A tryptophan on one of the target's helices marked the binding site, close to a glycine-rich strand and a histidine-bearing helix. The target was an FHA domain-containing protein from Bacteroidales, possibly a single domain of it, and the starting design was a 71-residue minibinder. All structures and binding effects reported here were computed, not measured.

Target sequence: MAKTSGSNGGLPNGDSNYKGKVGKLEPLASIKNPKVYKTVKESISRFHSVLGVRQKDIKIGQLEAGTGGVHISQNGVSKQVVLNKSVFNGKNTTTQSVAKWAEKGYKSGHLTKTNKPVAHIVTHELAHATWNNHLTSPNAKAASKSINSLYKKWGNDKSKQGYGKYAKTNVNEFWAEVCTKAVHGKADKYTKAAKDIIKKYKL

Starting design: MSENEEIEVSLFALPEDDPRSLYPGSFIVDSNGNVIGASFESPESERAFEERRESYRNIFKDLAERLRREQ

In silico complex, binder last:
């Protein structure tokens, strides 16, 4: 019996004390630790230079425990990326603390291994915006076919080439992880194909 | 705009030992924060979501409201 009526019987449904607020959205410049700010900015810059895609605006806001960030879209259009204030701009936040947080995802097998754990969080969310670019482009149908074909090929690959289980969620999350690996990880046939798709459809 | 406008939310999470911790997932959300479609990386993530639906609704409603205020 997994279902409960309006309350969760044993454990609170989302904790009865949960407030559920994102908080005020703040610009990236609100990051007080200069090394953290620099790392985030460099991650954005590297994403653009390696993939050749437009920069998407990123805000800082309070999110729930265990959350690194969110990407929100509407009608196929990317609307917002929010990075969790507790992770990137907490009182004791350093590049090491952010890296240690993200490295838990490598140890758990959730995240695709890369060389840049801090940048991974930022890049994953930005890659969702390139997904949305293909949905609204003049060549949307062809781009979607190419990306979905790559996702299906990857899904049938028993080796998975070192991708984390987050990539299994759906094609959008696979795209986020393959783009992240393309920028910060060891190249493979999927990262090369993703770059080709981005270039061909000008995503 | 319309209260029927849907948003898509991609949640980057690494669950913690905190009953408020969300599990990773992708969600289609209505204007009241109700999840009307979802994709999960594992059956465990799906079960955790089903057990915590109201918490997800509250969070996503707040995100949707925040998005409208910013526009």
């Amino acid at each position: 019996m997994a279902k409960t009526s309006g309350s969760n019987g044993g454990l609170p449904n989302g904790d009865s004390n949960y407030k559920g607020k994102v908080g005020k959205l703040e610009p990236l410049a609100s990051i007080k630790n200069p090394k953290v700010y620099k790392t985030v900015k460099e991650s954005i810059s590297r994403f653009h230079s390696v993939l050749g895609v437009r920069q998407k605006d990123i805000k800082i806001g309070q999110l729930e425990a265990g959350t690194g960030g969110v990407h929100i879209s509407q009608n196929g259009v990317s609307k917002q990326v929010v990075l969790n204030k507790s992770v990137f701009n907490g009182k004791n936040t350093t590049t090491q603390s952010v890296a240690k947080w993200a490295e838990k995802g490598y140890k758990s097998g959730h995240l695709t291994k890369t060389n840049k754990p801090v940048a991974h969080i930022v890049t994953h969310e930005l890659a969702h915006a390139t997904w949305n670019n293909h949905l609204t482009s003049p060549n949307a149908k062809a781009a979607s076919k190419s990306i979905n074909s790559l996702y299906k090929k990857w899904g049938n690959d028993k080796s998975k080439q070192g991708y984390g289980k987050y990539a299994k969620t759906n094609v959008n999350e696979f795209w986020a992880e393959v783009c992240t690996k393309a920028v910060h990880g060891k190249a493979d046939k999927y990262t090369k194909a993703a770059k080709d798709i981005i270039k061909k459809y000008k995503l | 705009m319309s209260e029927n406008e849907e948003i898509e939310v991609s949640l980057f999470a690494l669950p913690e030992d905190d009953p408020r911790s969300l599990y990773p997932g992708s969600f289609i959300v209505d204007s009241n924060g109700n999840v009307i479609g979802a994709s999960f990386e594992s059956p465990e993530s799906e079960r955790a979501f089903e057990e915590r639906r109201e918490s997800y609704r509250n969070i996503f409603k707040d995100l949707a409201e925040r998005l409208r205020r910013e526009q």

At the outset, the binder's first strand paired through its backbone with the target strand running from G68 to S73. The following binder loop lay beside target W101, and the binder's helix rested on the target loop around V22. Each step was applied to the working design, the best found up to that point, and compared with it.

## Step 1: positions 12, 14 and 52

The F12M/L14S/R52Y variant showed much poorer predicted binding and was dropped. Binder F12 had filled a pocket formed by target W101, L111, I121, H124 and Y166. Methionine kept most of that packing but lost touch with target G69 and H120. Binder L14 had covered target W101, G105 and H110, whereas serine reached only W101. The new tyrosine packed on target P12. Stripping nonpolar bulk from position 14 was a plausible cause, although no mutation was tested alone.

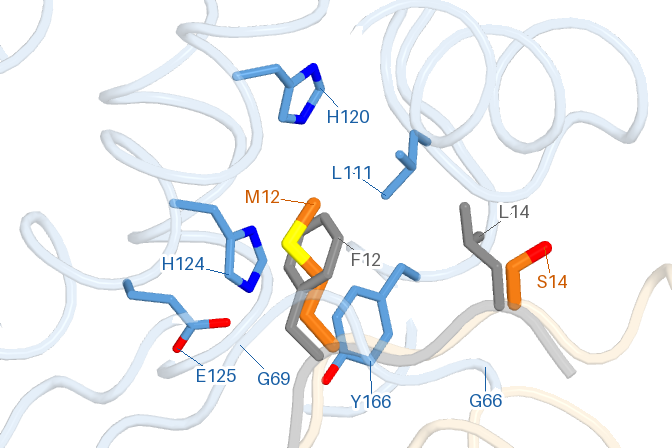
F12M and L14S near target G66, L111, H124 and Y166, with old side chains in gray, new ones in orange and target residues in blue. Only one of the repeated predictions is pictured each time, with dashes for its possible hydrogen bonds; some don't hold up in repeat predictions, and the text doesn't count them.

## Step 2: positions 8 and 63

With E8K/L63S, the binder was expected to bind far less avidly, and the pair was rejected. Binder E8 had made a backbone hydrogen bond with target S73, while L63, on the helix, had packed against target V22 and I72. The variant could not be placed reliably on the target, so its contacts were unknown. Either the charge reversal or the loss of a hydrophobic anchor could have been responsible.

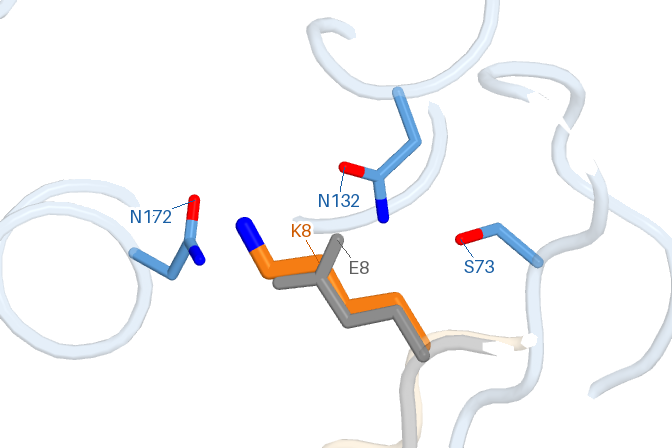
E8K with target S73, N132 and N172.

## Step 3: position 41

When E41A was introduced, the computed verdict was impairment, and the starting design stayed in place. The loop glutamate had hydrogen-bonded to target H110 and lain against K165. Alanine touched target T169 instead. Removing a carboxylate from beside a histidine and a lysine probably cost a favorable polar interaction, at least in this sequence background.

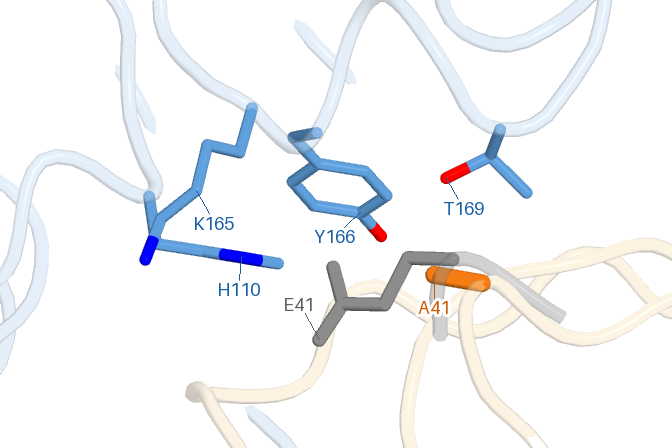
E41A with target H110, K165, Y166 and T169.

## Step 4: position 13

The A13Q variant displayed far weaker modelled binding and was discarded. Binder A13, at the end of the first strand, had only grazed the target. Glutamine packed on target G66 and T67 and hydrogen-bonded to T67, but the binder shifted, and its L14 came away from target G105 and H110. A larger, polar side chain here apparently gained its local bond at the expense of neighboring packing.

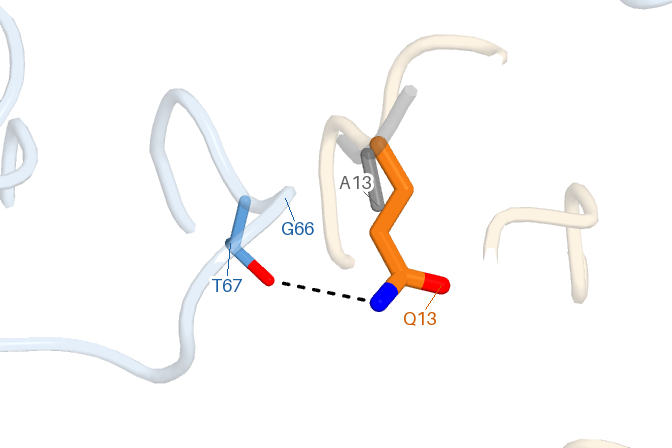
A13Q beside target G66 and T67.

## Step 5: position 70

Carrying E70W, the binder was predicted to hold the target less tightly, so glutamate was retained. This residue, at the end of the binder's helix, had rested on target L25. Tryptophan kept that contact and added target Q80, while binder E16, R20 and E41 lost packing elsewhere. The local contacts did not account for the decline.

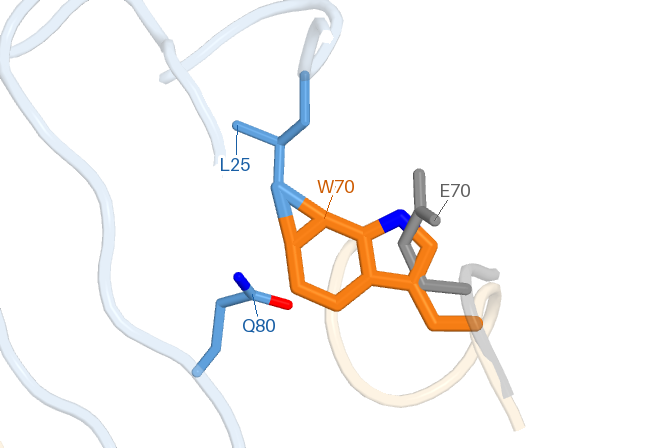
E70W with target L25 and Q80.

## Step 6: position 40

Introducing F40Y impaired predicted binding, and the mutation was not kept. Both aromatic residues merely brushed target T169 from a binder loop, and the added hydroxyl found no target partner. Elsewhere, backbone bonds were gained, but binder I7 lost target I72 and binder L14 lost target H110. Any effect was probably indirect.

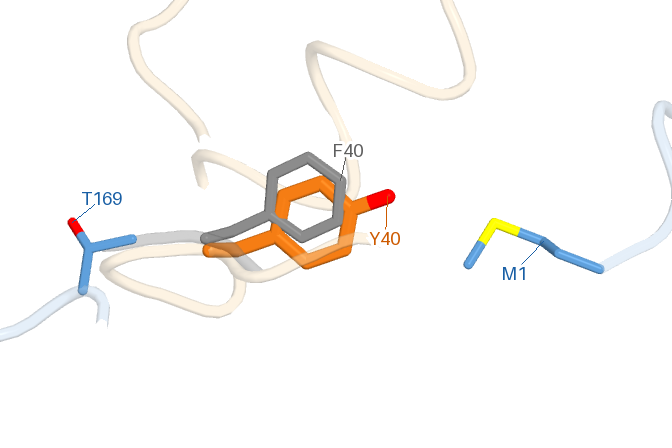
F40Y with target M1 and T169.

## Step 7: position 42

The S42D variant showed better predicted binding and became the working design. The loop serine had made no stable contact with the target, whereas aspartate formed a salt bridge with target K165. As this was the only mutation, the gain belonged to it, most likely because it placed a negative charge within reach of the lysine.

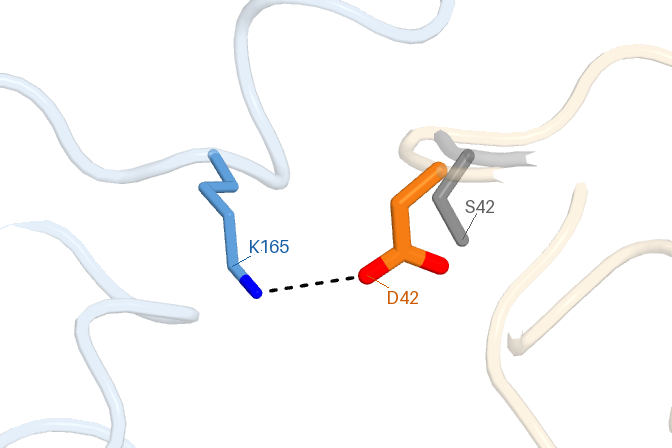
S42D beside target K165.

## Step 8: position 21

With S21V, the binder was expected to bind much less avidly, and serine stayed. In the working design, this loop serine lay only lightly against target A65 and G66, as did the valine that replaced it. That similarity left the large loss unexplained. Serine had hydrogen-bonded to the backbone of target A65 in the starting model, so a branched side chain without a hydroxyl may have suited the loop poorly.

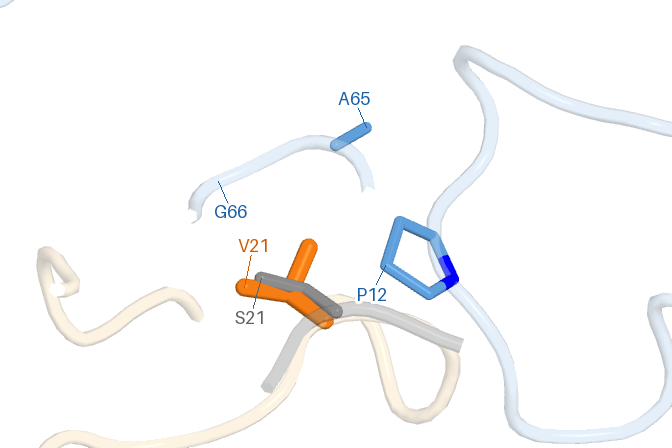
S21V with target P12, A65 and G66.

## Step 9: positions 5 and 26

For E5D/S26T, the computed verdict was essentially no change, and the working design was left as it was. Either acid at binder position 5 scarcely reached target Q74. On the second strand, threonine reproduced the serine's hydrogen bonds to target N170 and E173. Both mutations conserved the functional group, consistent with the neutral result.

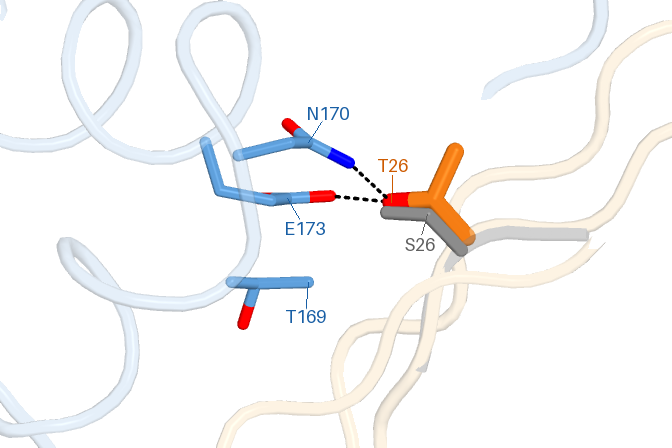
S26T with target T169, N170 and E173.

## Step 10: positions 10, 41 and 66

The S10H/E41A/R66N variant exhibited stronger modelled binding, and all three mutations were carried forward. Binder H10 preserved the serine's backbone pairing with target H71, its packing on H128 and its hydrogen bond to E173. The longer imidazole side chain also packed against and hydrogen-bonded to target N172. Binder N66 bonded to the backbone of target G23, as arginine had, while A41 gave up the bond to target H110.

Because E41A alone had been unfavorable in step 3, histidine was the likeliest source of the gain, though it was not isolated. Binder D42, now present, may also have made the neighboring glutamate easier to spare.

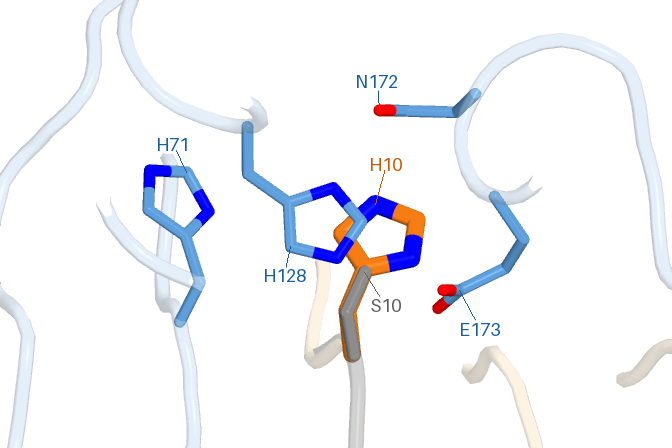
S10H with target H71, H128, N172 and E173.

## Step 11: positions 8, 18 and 20

With E8N/D18N/R20G, the binder was predicted to bind less avidly, and the set was abandoned. Binder N8 kept the backbone bond to target S73. In the loop, N18 lost the aspartate's packing on target A65, and glycine replaced an arginine that had only skimmed the target. Binder S21 and L22 also lost their contacts with target A65. A loosened loop was one possible explanation, but the three effects could not be separated.

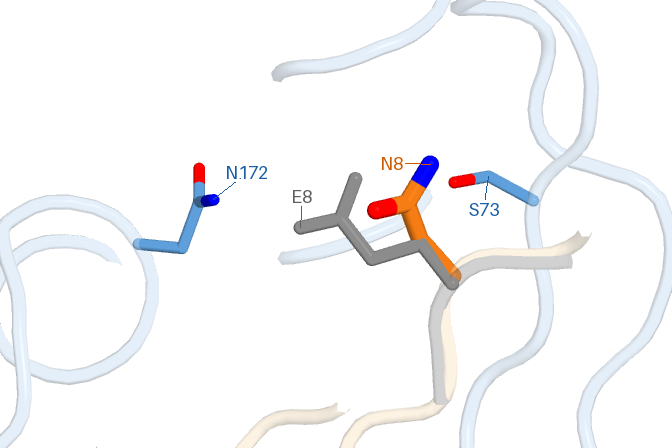
E8N with target S73 and N172.

## Step 12: positions 6, 12 and 26

When E6T/F12Q/S26T was introduced, predicted binding stayed about the same, and none of the mutations was adopted. Binder Q12 kept the strand pairing and the packing on target W101, I121 and H124, but lost L111 and Y166. It added hydrogen bonds to target E125 and the backbone of I121, which may have offset the missing ring. Binder T6 made a backbone bond to target Q74, while T26 this time lacked the bonds to target N170 and E173. The pocket evidently did not demand an aromatic residue.

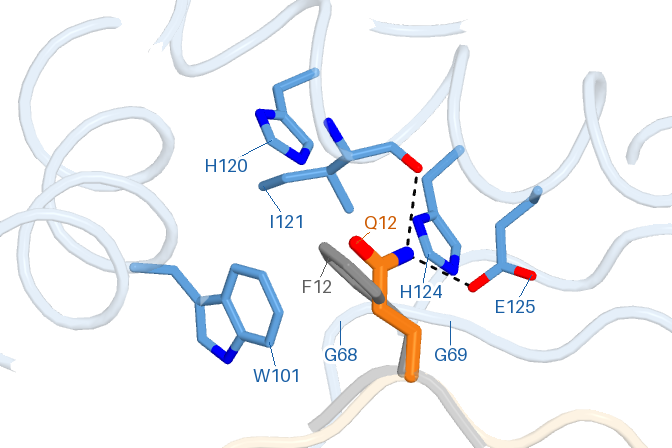
F12Q with target G68, G69, W101, I121, H124 and E125.

## Step 13: positions 12 and 55

The F12L/S55M variant showed improved predicted binding and became the working design. Leucine, like methionine and glutamine before it, retained the backbone bonds to target G68 and G69 and the packing on W101, I121 and H124. It gave up the phenylalanine's reach to target L111 and Y166. On the binder's helix, S55 had hardly met the target, whereas methionine lay against target Y18 and K19. Binder P19 and R52 also gained contacts with that target loop. Better coverage of the loop may have driven the gain, but neither mutation was tested separately.

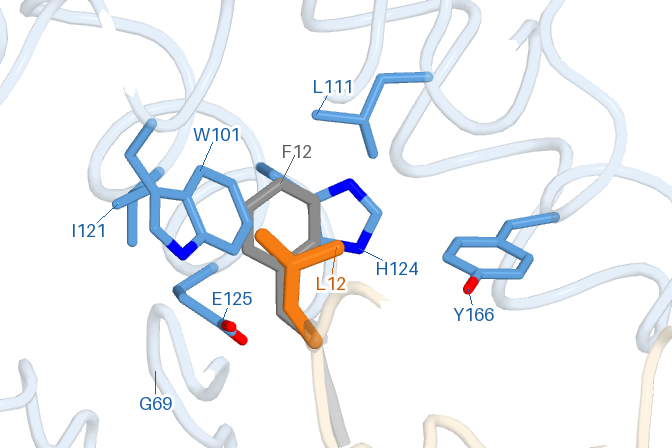
F12L with target W101, L111, I121, H124 and Y166.

## Step 14: position 13

With A13S, the binder was expected to bind far less avidly, so alanine remained. Serine kept the alanine's packing on target T67 and added a hydrogen bond to it. However, binder L14 lost target K104, and binder R20 lost a salt bridge with target D15. As with glutamine in step 4, a new bond to target T67 accompanied a large predicted loss. Serine is small, so bulk alone could not explain both results, and polarity at this position may have disturbed the adjoining loop.

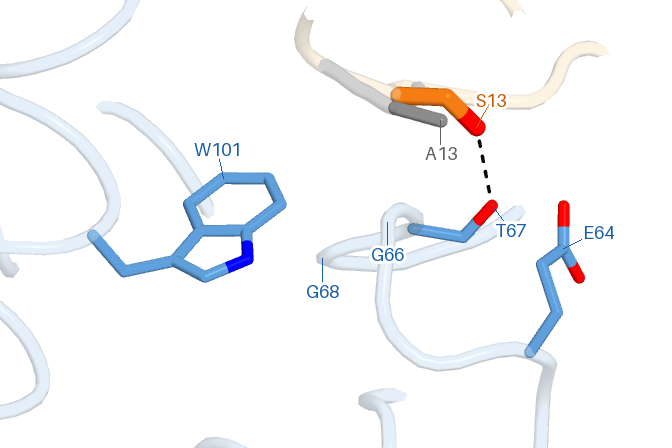
A13S with target G66, T67, G68 and W101.

## Step 15: positions 14, 41 and 51

For L14K/A41G/E51N, the computed verdict was severe impairment, and the mutations were rejected. Binder L14 had packed against target W101, K104, G105, H110 and L111. Lysine kept only W101 and the backbone bond to G66, and it brought a positive charge near target K104, whose salt bridge with binder E16 disappeared. Binder G41 lost the alanine's packing on target Y166, and N51 lost the glutamate's contacts with target N13 and G14. The result echoed step 1, where leucine 14 was also replaced by a polar residue, although again other mutations were present.

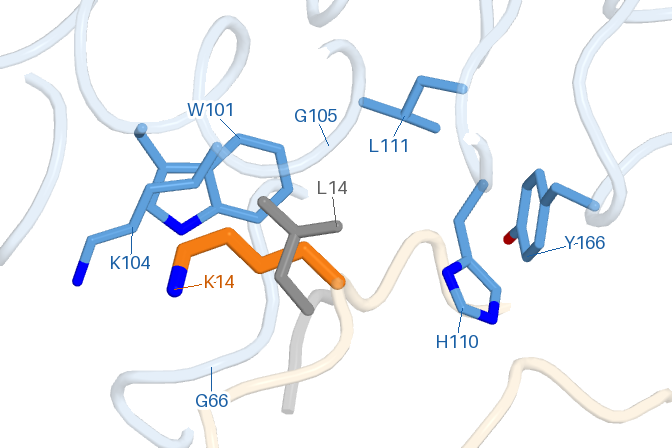
L14K with target G66, W101, K104, G105, H110 and L111.

## The final design

The best design overall came from step 13 and carried S10H/F12L/E41A/S42D/S55M/R66N. It was predicted to bind far better than the starting design, with a confidently modelled interface.

Final design: MSENEEIEVHLLALPEDDPRSLYPGSFIVDSNGNVIGASFADPESERAFEERREMYRNIFKDLAENLRREQ

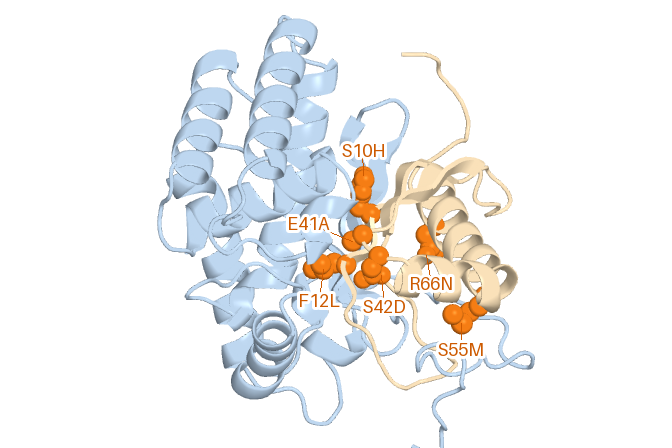
The final complex, with the target in pale blue, the binder in pale orange and the side chains that differ from the start as orange spheres.

## What the predictions favored

The predictions favored a binder strand paired with target G68 to S73 through the backbone of positions 8, 10 and 12. Histidine at binder position 10 suited target H128, N172 and E173. Position 12 called for a side chain that packed on target W101, I121 and H124, and leucine served in the best design. Alanine was preferred at position 13, followed by leucine at 14 to cover the surface around target W101 and H110.

Around this core, binder E16 paired with target K104, and a hydroxyl at position 26 could bond to target N170. Aspartate at binder position 42 improved predicted binding, although its salt bridge with target K165 was absent from the final model. Along the binder's helix, the favored design set hydrophobic M55, I59 and L63 against target Y18, V22 and I72.

The clearest changes to avoid were polar residues at binder position 13 and valine at 21, with smaller predicted penalties for tyrosine at 40 and tryptophan at 70. Polar replacements of binder L14 or L63 were also disfavored, though only ever tested in combination. An added hydrogen bond or a larger side chain did not by itself improve predicted binding.